Shaping a minibinder against TSR2

An arginine, flanked by valine and leucine, marks one side of the site studied here on the pre-rRNA-processing protein TSR2 homolog from Plagiorchiida. The site is mostly helical, with aromatic and acidic side chains on its other side. Every structure and effect below comes from computer prediction, and no binding has been measured.

Target sequence: MQGPLPLYTEYASKVLHSWTSLRICMNEGSGGPNTLQKVNTLIEQMHTVACRLKDEEKLADFLEDYLDLELNMICEDDSIPEVAKLLMDGAHLVRDNRLSELRMKMDSLPSPCDLNKCQSQSNVIEFEGDAEDSQSSESGTEEGHDVEMNE

Starting 65-residue minibinder: PNEYRIYYNFFRTLRKDAGSWKNEPHGKEREELYSRIAELFEKGDPESRAEAMRLIDQLFDLVNQ

Predicted starting complex, target first:
């Protein structure tokens, strides 16, 4: 059993892959050629980000800015605070060495594959996939250089 | 590297508070650090980026006090 950081990264990966706005970014390539790299960077560094920001509200701001700046996604629903809370709660469990609780929390997260594999056969047509998620930007072709960060 | 992208986004998150720190502890120092960080990111060369990241850590130390 290694340290708690690989477990946190696995948890953060599950949280972020379940996040509809981020899944849209990945499916559309909205951050340009480096979209998946930008998502992987966010996952790999999430523990550091949570620890430096310390505050759920600042983490929510960070996530909002990351989607907007790096992935060209303006998230207009209320999911950002929920994702920030999940990620911060996980960081607190790691800080307190409560790894069994983190694993239980991770195992209770919904699986994204339910959304992708479900051909709607006879099933729930519960039409509410959350009416608030509507806009996603289709940014045009963006190079993955981000050279503007060099100004 | 990947760390730079995260630090640039730290800078963006901190920007929302820039200009409003004058009533906070160390408010003048926070504003001065932020201004230097912005200048360094505008230069963008590898040495300026490394210094900006170091100054961001200093700014977090002040903010989190």
């Amino acid at each position: 059993m290694q340290g708690p950081l690989p477990l946190y990264t696995e948890y953060a990966s599950k949280v972020l892959h379940s996040w509809t706005s981020l899944r849209i970014c990945m499916n559309e390539g909205s951050g340009g050629p480096n979209t998946l790299q930008k998502v992987n960077t966010l996952i790999e560094q999430m523990h550091t980000v949570a620890c430096r920001l310390k505050d759920e509200e600042k983490l929510a701001d960070f996530l909002e800015d990351y989607l907007d700046l790096e992935l060209n996604m303006i998230c207009e629903d209320d999911s950002i605070p929920e994702v920030a809370k999940l990620l911060m709660d996980g960081a607190h469990l790691v800080r307190d060495n409560r790894l069994s609780e983190l694993r239980m929390k991770m195992d209770s997260l919904p699986s994204p594959c339910d959304l992708n594999k479900c051909q709607s056969q006879s099933n729930v047509i519960e039409f509410e996939g959350d009416a608030e998620d509507s806009q996603s930007s289709e940014s045009g072709t963006e190079e993955g250089h981000d050279v503007e960060m060099n100004e | 590297p990947n760390e730079y992208r995260i630090y640039y986004n730290f800078f963006r998150t901190l920007r929302k508070d820039a200009g409003s720190w004058k009533n906070e502890p160390h408010g003048k120092e926070r504003e001065e650090l932020y201004s230097r960080i912005a200048e360094l990111f505008e230069k963008g060369d590898p040495e300026s980026r490394a210094e900006a990241m170091r100054l961001i850590d200093q700014l977090f130390d002040l903010v989190n006090q």

The binder meets the target with helices 1 and 3. On helix 1, I6, N9 and F10 gather around target F62, while K16 and D17 form salt bridges. On helix 3, D57, F60, D61 and N64 all touch target R52. Each trial alters the baseline, meaning the best design so far, and is compared with it.

1. What does Y8S/G44A do to the starting design? It gives a much poorer predicted binder. Binder Y8, on helix 1, rests against target L69, while G44 lies in a loop with no lasting target contact. The variant cannot be placed reliably, so its contacts are unknown. Serine may be too small to cover the leucine, or alanine may strain a loop that uses glycine's flexibility.

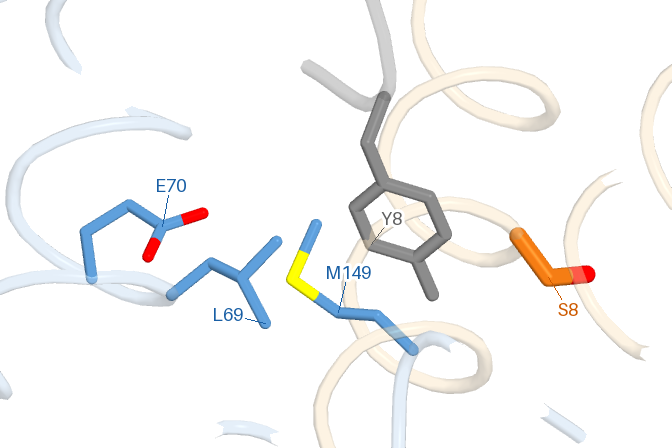
Y8S near target L69 and E70, with the old side chain in gray, the new one in orange and target residues in blue. The close-ups each come from a single predicted structure, whose polar contacts are dashed; the text follows the consensus of the predictions, so the two can differ.

2. How does Y4N/G44A/F60Y fare? The predicted loss is large. Neither Y4 nor G44 of the binder holds a steady target contact, but F60, on helix 3, lies against target R52 and L53. Tyrosine adds a hydroxyl that may fit poorly there. No dependable complex emerges, however, and G44A, shared with trial 1, is also a suspect.

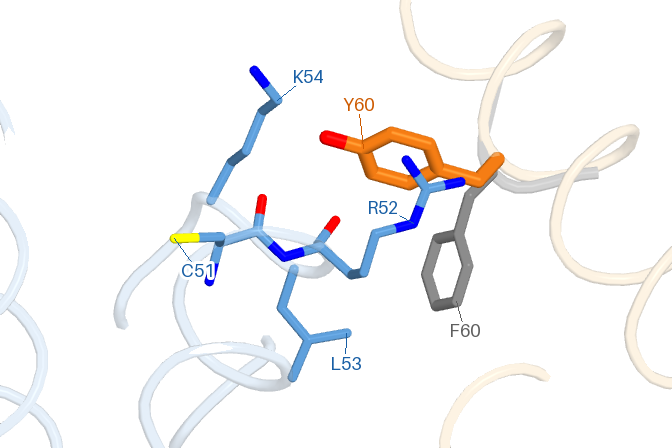
F60Y beside target C51, R52, L53 and K54.

3. What follows from Y8M/T13Y/F60K? The combination is expected to reduce affinity, and its position on the target is uncertain. Binder T13 only grazes target K58, F62 and D65, so a tyrosine could either fill space or crowd them. Methionine removes the ring next to target L69, and lysine brings a positive charge toward target R52, where repulsion is plausible.

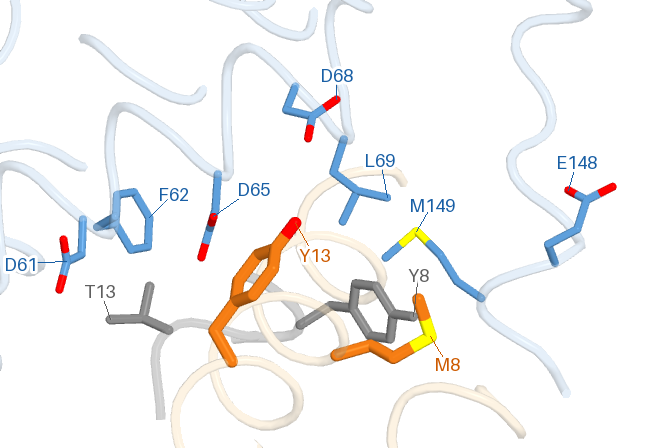
T13Y and Y8M with target D61, F62, D65 and L69.

4. Where does R5K/F60D leave the design? It becomes a far poorer predicted binder, with no reliable placement. Binder R5, on helix 1, lies against target Y66 and forms a salt bridge with E70, though it also approaches the like-charged K38. Lysine preserves that charge. Aspartate at 60 could in principle pair with target R52, but it gives up the nonpolar surface that covers L53, which may matter more.

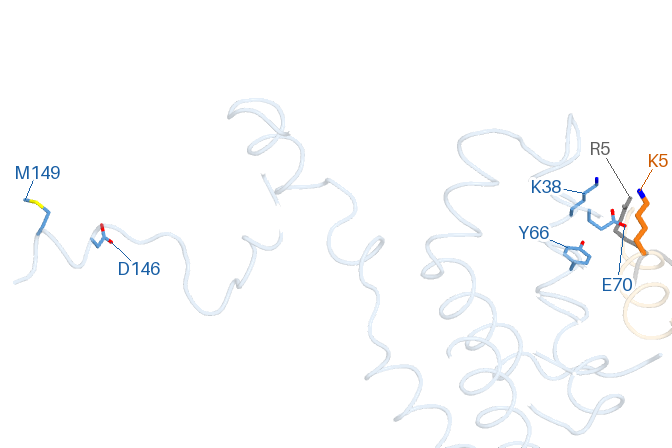
R5K among target K38, Y66 and E70.

5. What is the effect of G44P/F60P? A large loss is predicted, and the binding arrangement is unresolved. Proline restricts the backbone and has no amide hydrogen to donate. Within helix 3 it probably distorts the fold, besides removing the ring that meets target R52 and L53. It may also disturb the binder's loop at 44.

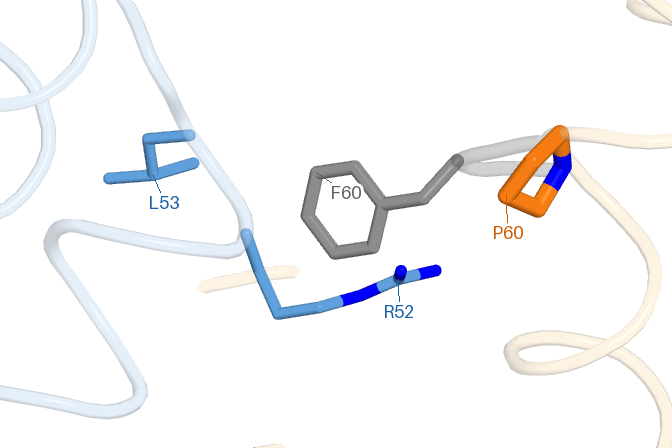
F60P next to target R52 and L53.

6. How does N2T/T13N/D57W compare with the baseline? It is expected to reduce affinity sharply. Binder N2, at the start of helix 1, hydrogen-bonds to target T41, and D57, on helix 3, holds target R52 through a salt bridge and a backbone hydrogen bond. Tryptophan cannot supply that charge pairing. This is one possible cause, but without a trustworthy complex the two polar changes on helix 1 cannot be excluded.

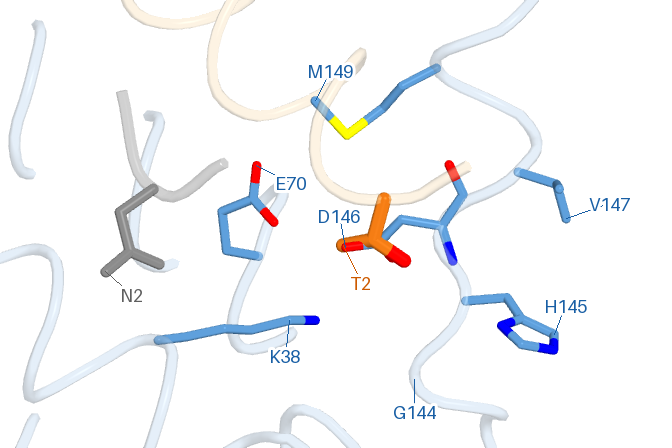
N2T with target K38 and E70 and the stretch from G144 to V147.

7. What happens with R5Y/F10D, both on helix 1? The result is a much poorer predicted binder that finds no convincing position. Binder F10 sits among target V49, L53, F62 and the side chain of R52. Burying an aspartate in such largely nonpolar surroundings is likely to be costly. Tyrosine at 5 also forfeits the salt bridge to target E70.

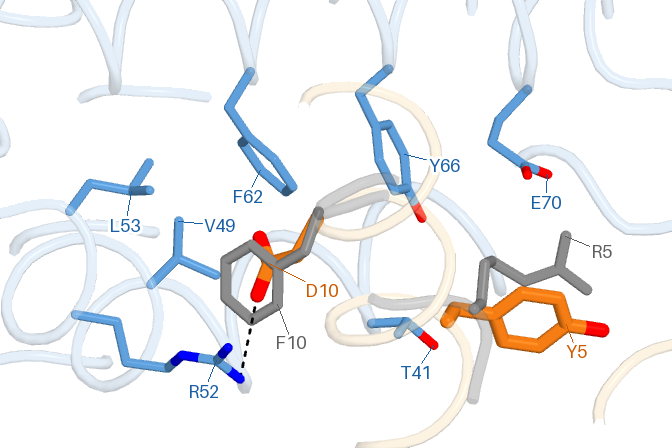
R5Y and F10D with target T41, V49, R52, L53, F62, Y66 and E70.

8. What does N2V/R12E bring? Predicted binding is about the same, and the baseline stays. Binder V2 still touches target T41 without the hydrogen bond, and E12 leans on target L69 as the arginine did. Binder T13 gains contact with target D61 and a hydrogen bond to D65, while D57 loses its backbone hydrogen bond to target R52. Neither the polar group at 2 nor the positive charge at 12 seems essential in this design.

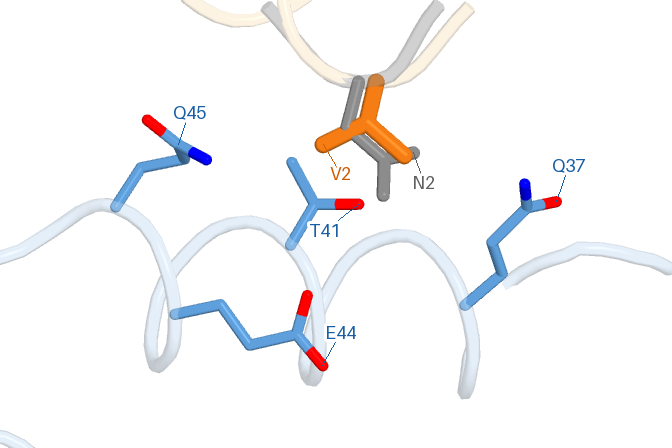
N2V near target Q37, T41, E44 and Q45.

9. How does the design respond to K43P/F60L? There is no clear predicted gain or loss, so neither change is kept. Binder position 43, on helix 2, makes no steady target contact before or after. L60 keeps the contact with target R52 but loses L53. Elsewhere, binder T13 gains a hydrogen bond to target D65, and R5 stops touching target K38. Position 60 apparently can do without a ring when its side chain stays nonpolar.

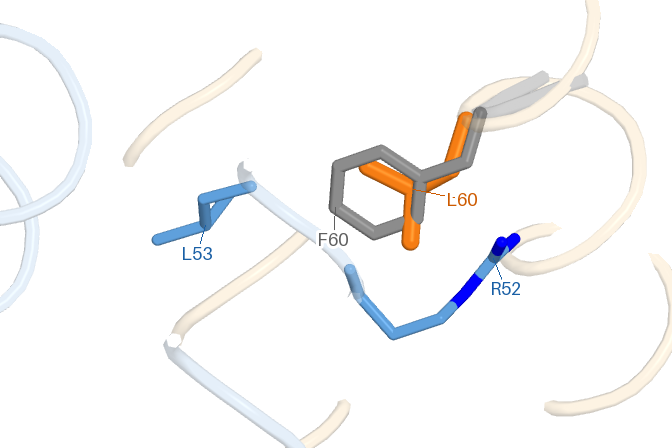
F60L alongside target R52 and L53.

10. What comes of R5M/N9Y/E42R? It is a far better predicted binder, and all three changes enter the baseline. Binder N9 touches target F62, Y66 and E70, with a hydrogen bond to E70. Y9 keeps all of this and also reaches D65 and L69, suggesting that its ring fills the space while its polar character suits the acidic rim. M5 gives up the salt bridge to target E70 but escapes the like charge of K38, and lies against T41, Y66 and E70. Binder position 42, on helix 2, still makes no steady contact.

The interface shifts too: binder R12 gains a salt bridge to target D65, and T13 and L14 meet target K58. Binder I6 loses target V49, while target R52 loses its salt bridge to D61 and its backbone hydrogen bond with D57. The credit cannot be divided among the three changes.

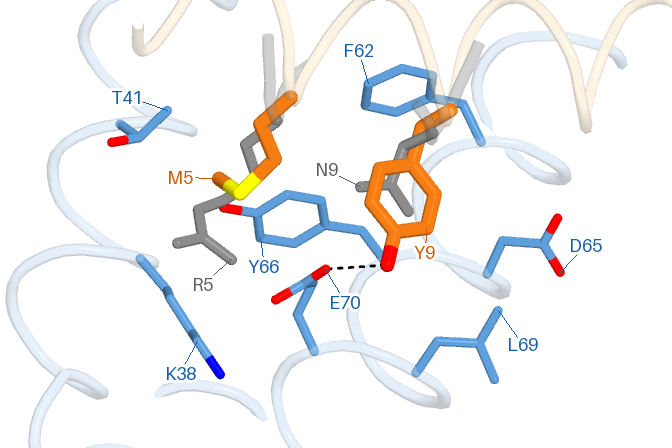
N9Y and R5M with target K38, T41, F62, D65, Y66, L69 and E70.

11. What does Y9S/D57Q/F60N do to this baseline? It produces a large predicted loss and no credible complex. Serine is too short to span the surface that binder Y9 covers, glutamine removes the charge that pairs with target R52, and asparagine puts a polar group by target L53. Both contacting helices are probably weakened.

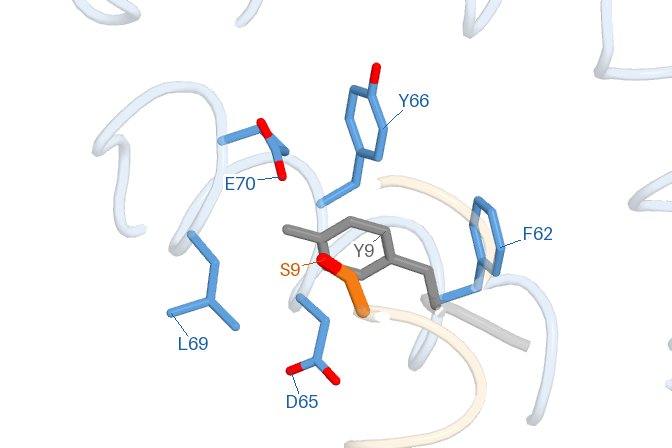
Y9S facing target F62, D65, Y66, L69 and E70.

12. How does R12K/D57E/F60Y turn out? It is expected to reduce affinity greatly, leaving the placement uncertain. Binder R12 pairs with target D65 and D57 with target R52. Both charges survive, though their shape or reach alters. F60Y also appears in trial 2, so its hydroxyl is a candidate, but the baseline contacts do not explain so large an effect from such similar side chains.

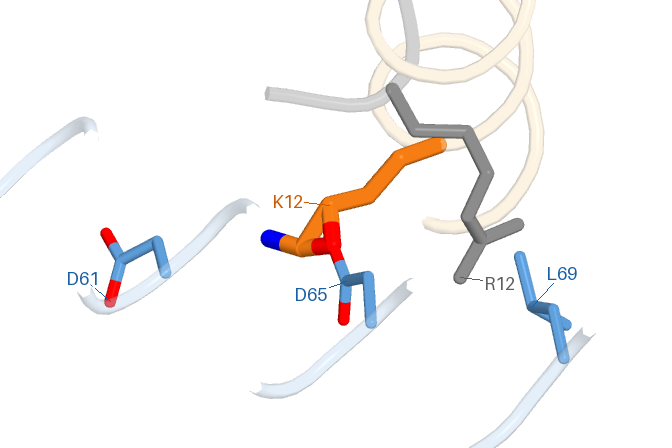
R12K near target D61, D65 and L69.

13. What results from Y9N/F10Y/R12Y? The design is a much poorer predicted binder, without a dependable arrangement on the target. Returning binder position 9 to asparagine presumably surrenders the ring's wider coverage. Tyrosine at 10 brings a hydroxyl toward the nonpolar target V49, L53 and F62, and tyrosine at 12 cannot form the salt bridge to target D65. Any of these could contribute.

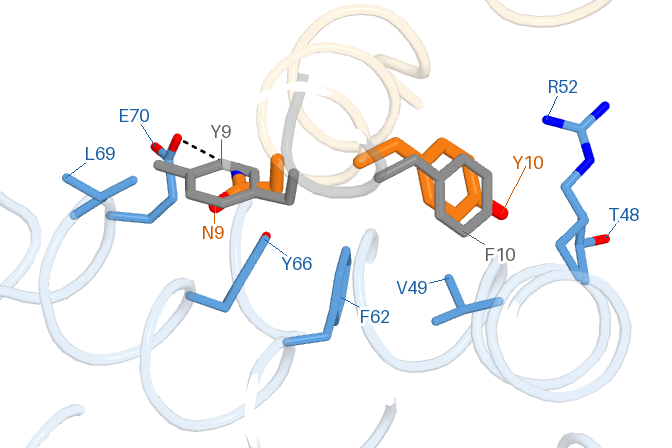
Y9N and F10Y with target V49, R52, F62, Y66, L69 and E70.

14. What is the outcome of I6V/L14S, both on helix 1? The predicted loss is large, and the complex is poorly defined. Binder I6 fits against target T41, Q45 and F62, and valine, one carbon smaller, may leave a gap. Binder L14 touches target K58. Serine there removes nonpolar bulk and favors a helix less, so the fold itself could suffer.

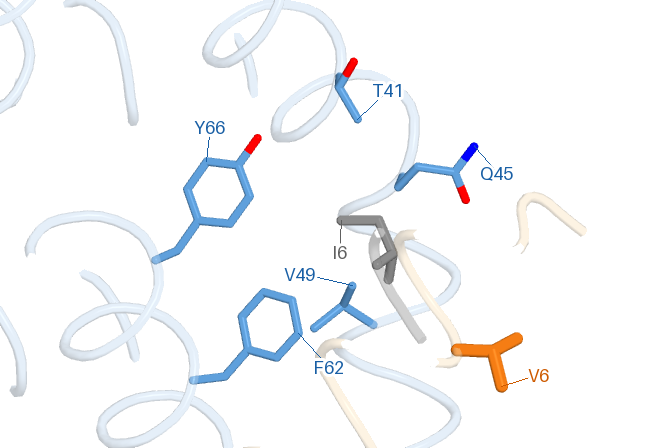
I6V among target T41, Q45, V49, F62 and Y66.

15. How does Y7R/Y9I measure up? It is expected to reduce affinity substantially, and no reliable placement is found. In the baseline, binder Y7 hydrogen-bonds to target R52, so an arginine would set two positive charges close together. Isoleucine at 9 is nonpolar, but lacks tyrosine's reach and cannot make its side-chain hydrogen bond to target E70.

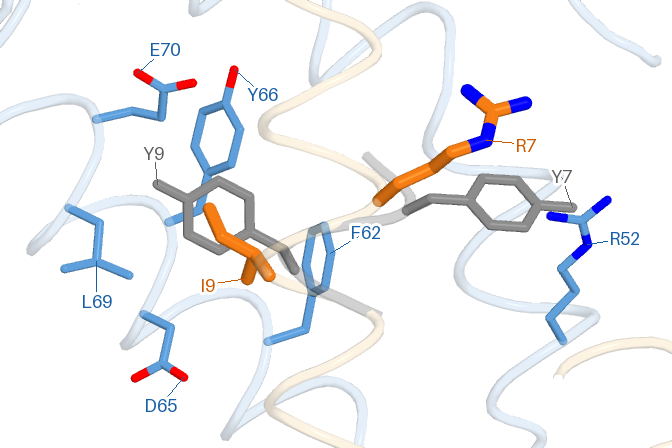
Y9I and Y7R with target R52, F62, D65, Y66, L69 and E70.

16. What does N2P/F10M do? It gives a predicted gain, and both changes join the baseline. Binder P2 touches target T41 without asparagine's hydrogen bond, and proline is usually comfortable in a helix's first turn. M10 keeps target V49, R52 and F62 but gives up T48 and L53. Binder I6 now reaches target L42 and Y66, and E3 meets target Q45, while M5 leaves target T41 and Y66 and L14 leaves target K58. A flexible yet nonpolar methionine may let helix 1 settle differently, although the proline could equally be responsible.

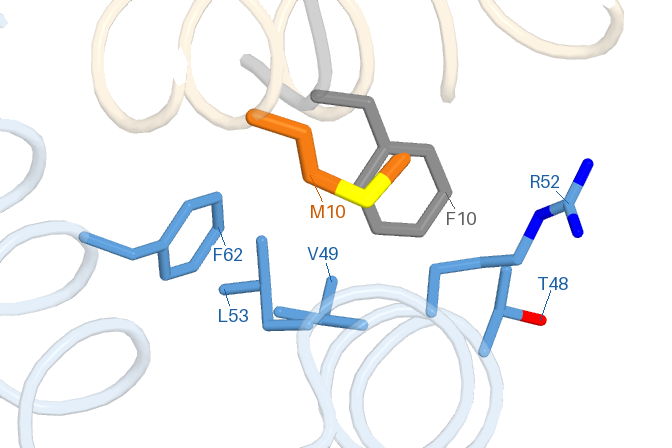
F10M amid target T48, V49, R52, L53 and F62.

17. What about Y9K/R42W? This is a poorer predicted binder, so the baseline stands. Binder K9 touches the same target residues as the tyrosine and replaces its hydrogen bond to E70 with a salt bridge. Binder M10 gains target L53 and T13 gains target F62, but K16 loses its salt bridge to target D65. A slender lysine may fill the space less well than a ring. W42 has no steady target contact, though an indirect effect remains possible.

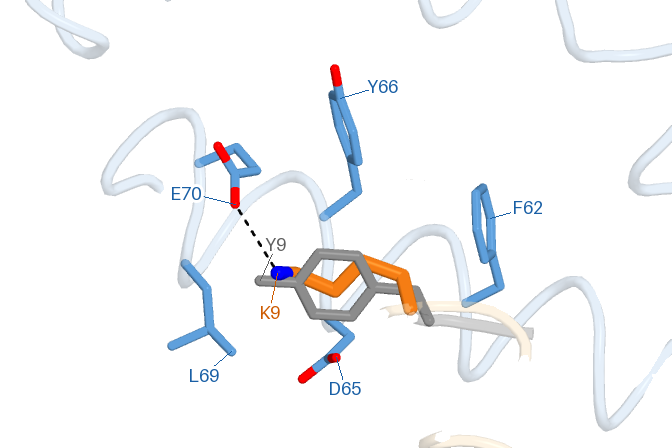
Y9K with target F62, D65, Y66, L69 and E70.

The best design overall comes from trial 16 and carries N2P/R5M/N9Y/F10M/E42R. It is a far better predicted binder than the start, with a confidently modelled interface.

Final sequence: PPEYMIYYYMFRTLRKDAGSWKNEPHGKEREELYSRIAELFRKGDPESRAEAMRLIDQLFDLVNQ

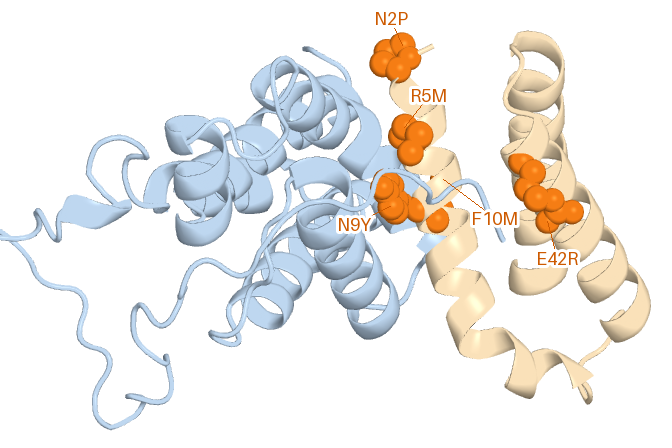
The whole final complex, with the target in pale blue, the binder in pale orange and side chains that differ from the start as orange spheres.

What does this target want from a binder? The predictions favor a helix that surrounds target F62 with three side chains: isoleucine at binder position 6, tyrosine at 9 and a nonpolar residue at 10, methionine in the best design. The tyrosine also spans target Y66 and L69 and hydrogen-bonds to E70. Around this core, the favored design sets proline at 2 against target T41 and neutral methionine at 5. Its charges complement the target's: binder R12 and K16 pair with target D65, and binder D17 with target K58. On helix 3, binder D57 and D61 pair with target R52, N64 hydrogen-bonds to that residue's backbone, and position 60 suits phenylalanine or, in the starting design, leucine.

The predictions disfavor designs that shrink position 6, replace the tyrosine at 9, put polar groups at 10 or 60, introduce proline within helix 3, or replace D57 or the loop's G44. Every trial combines changes, so these preferences are inferences about individual positions.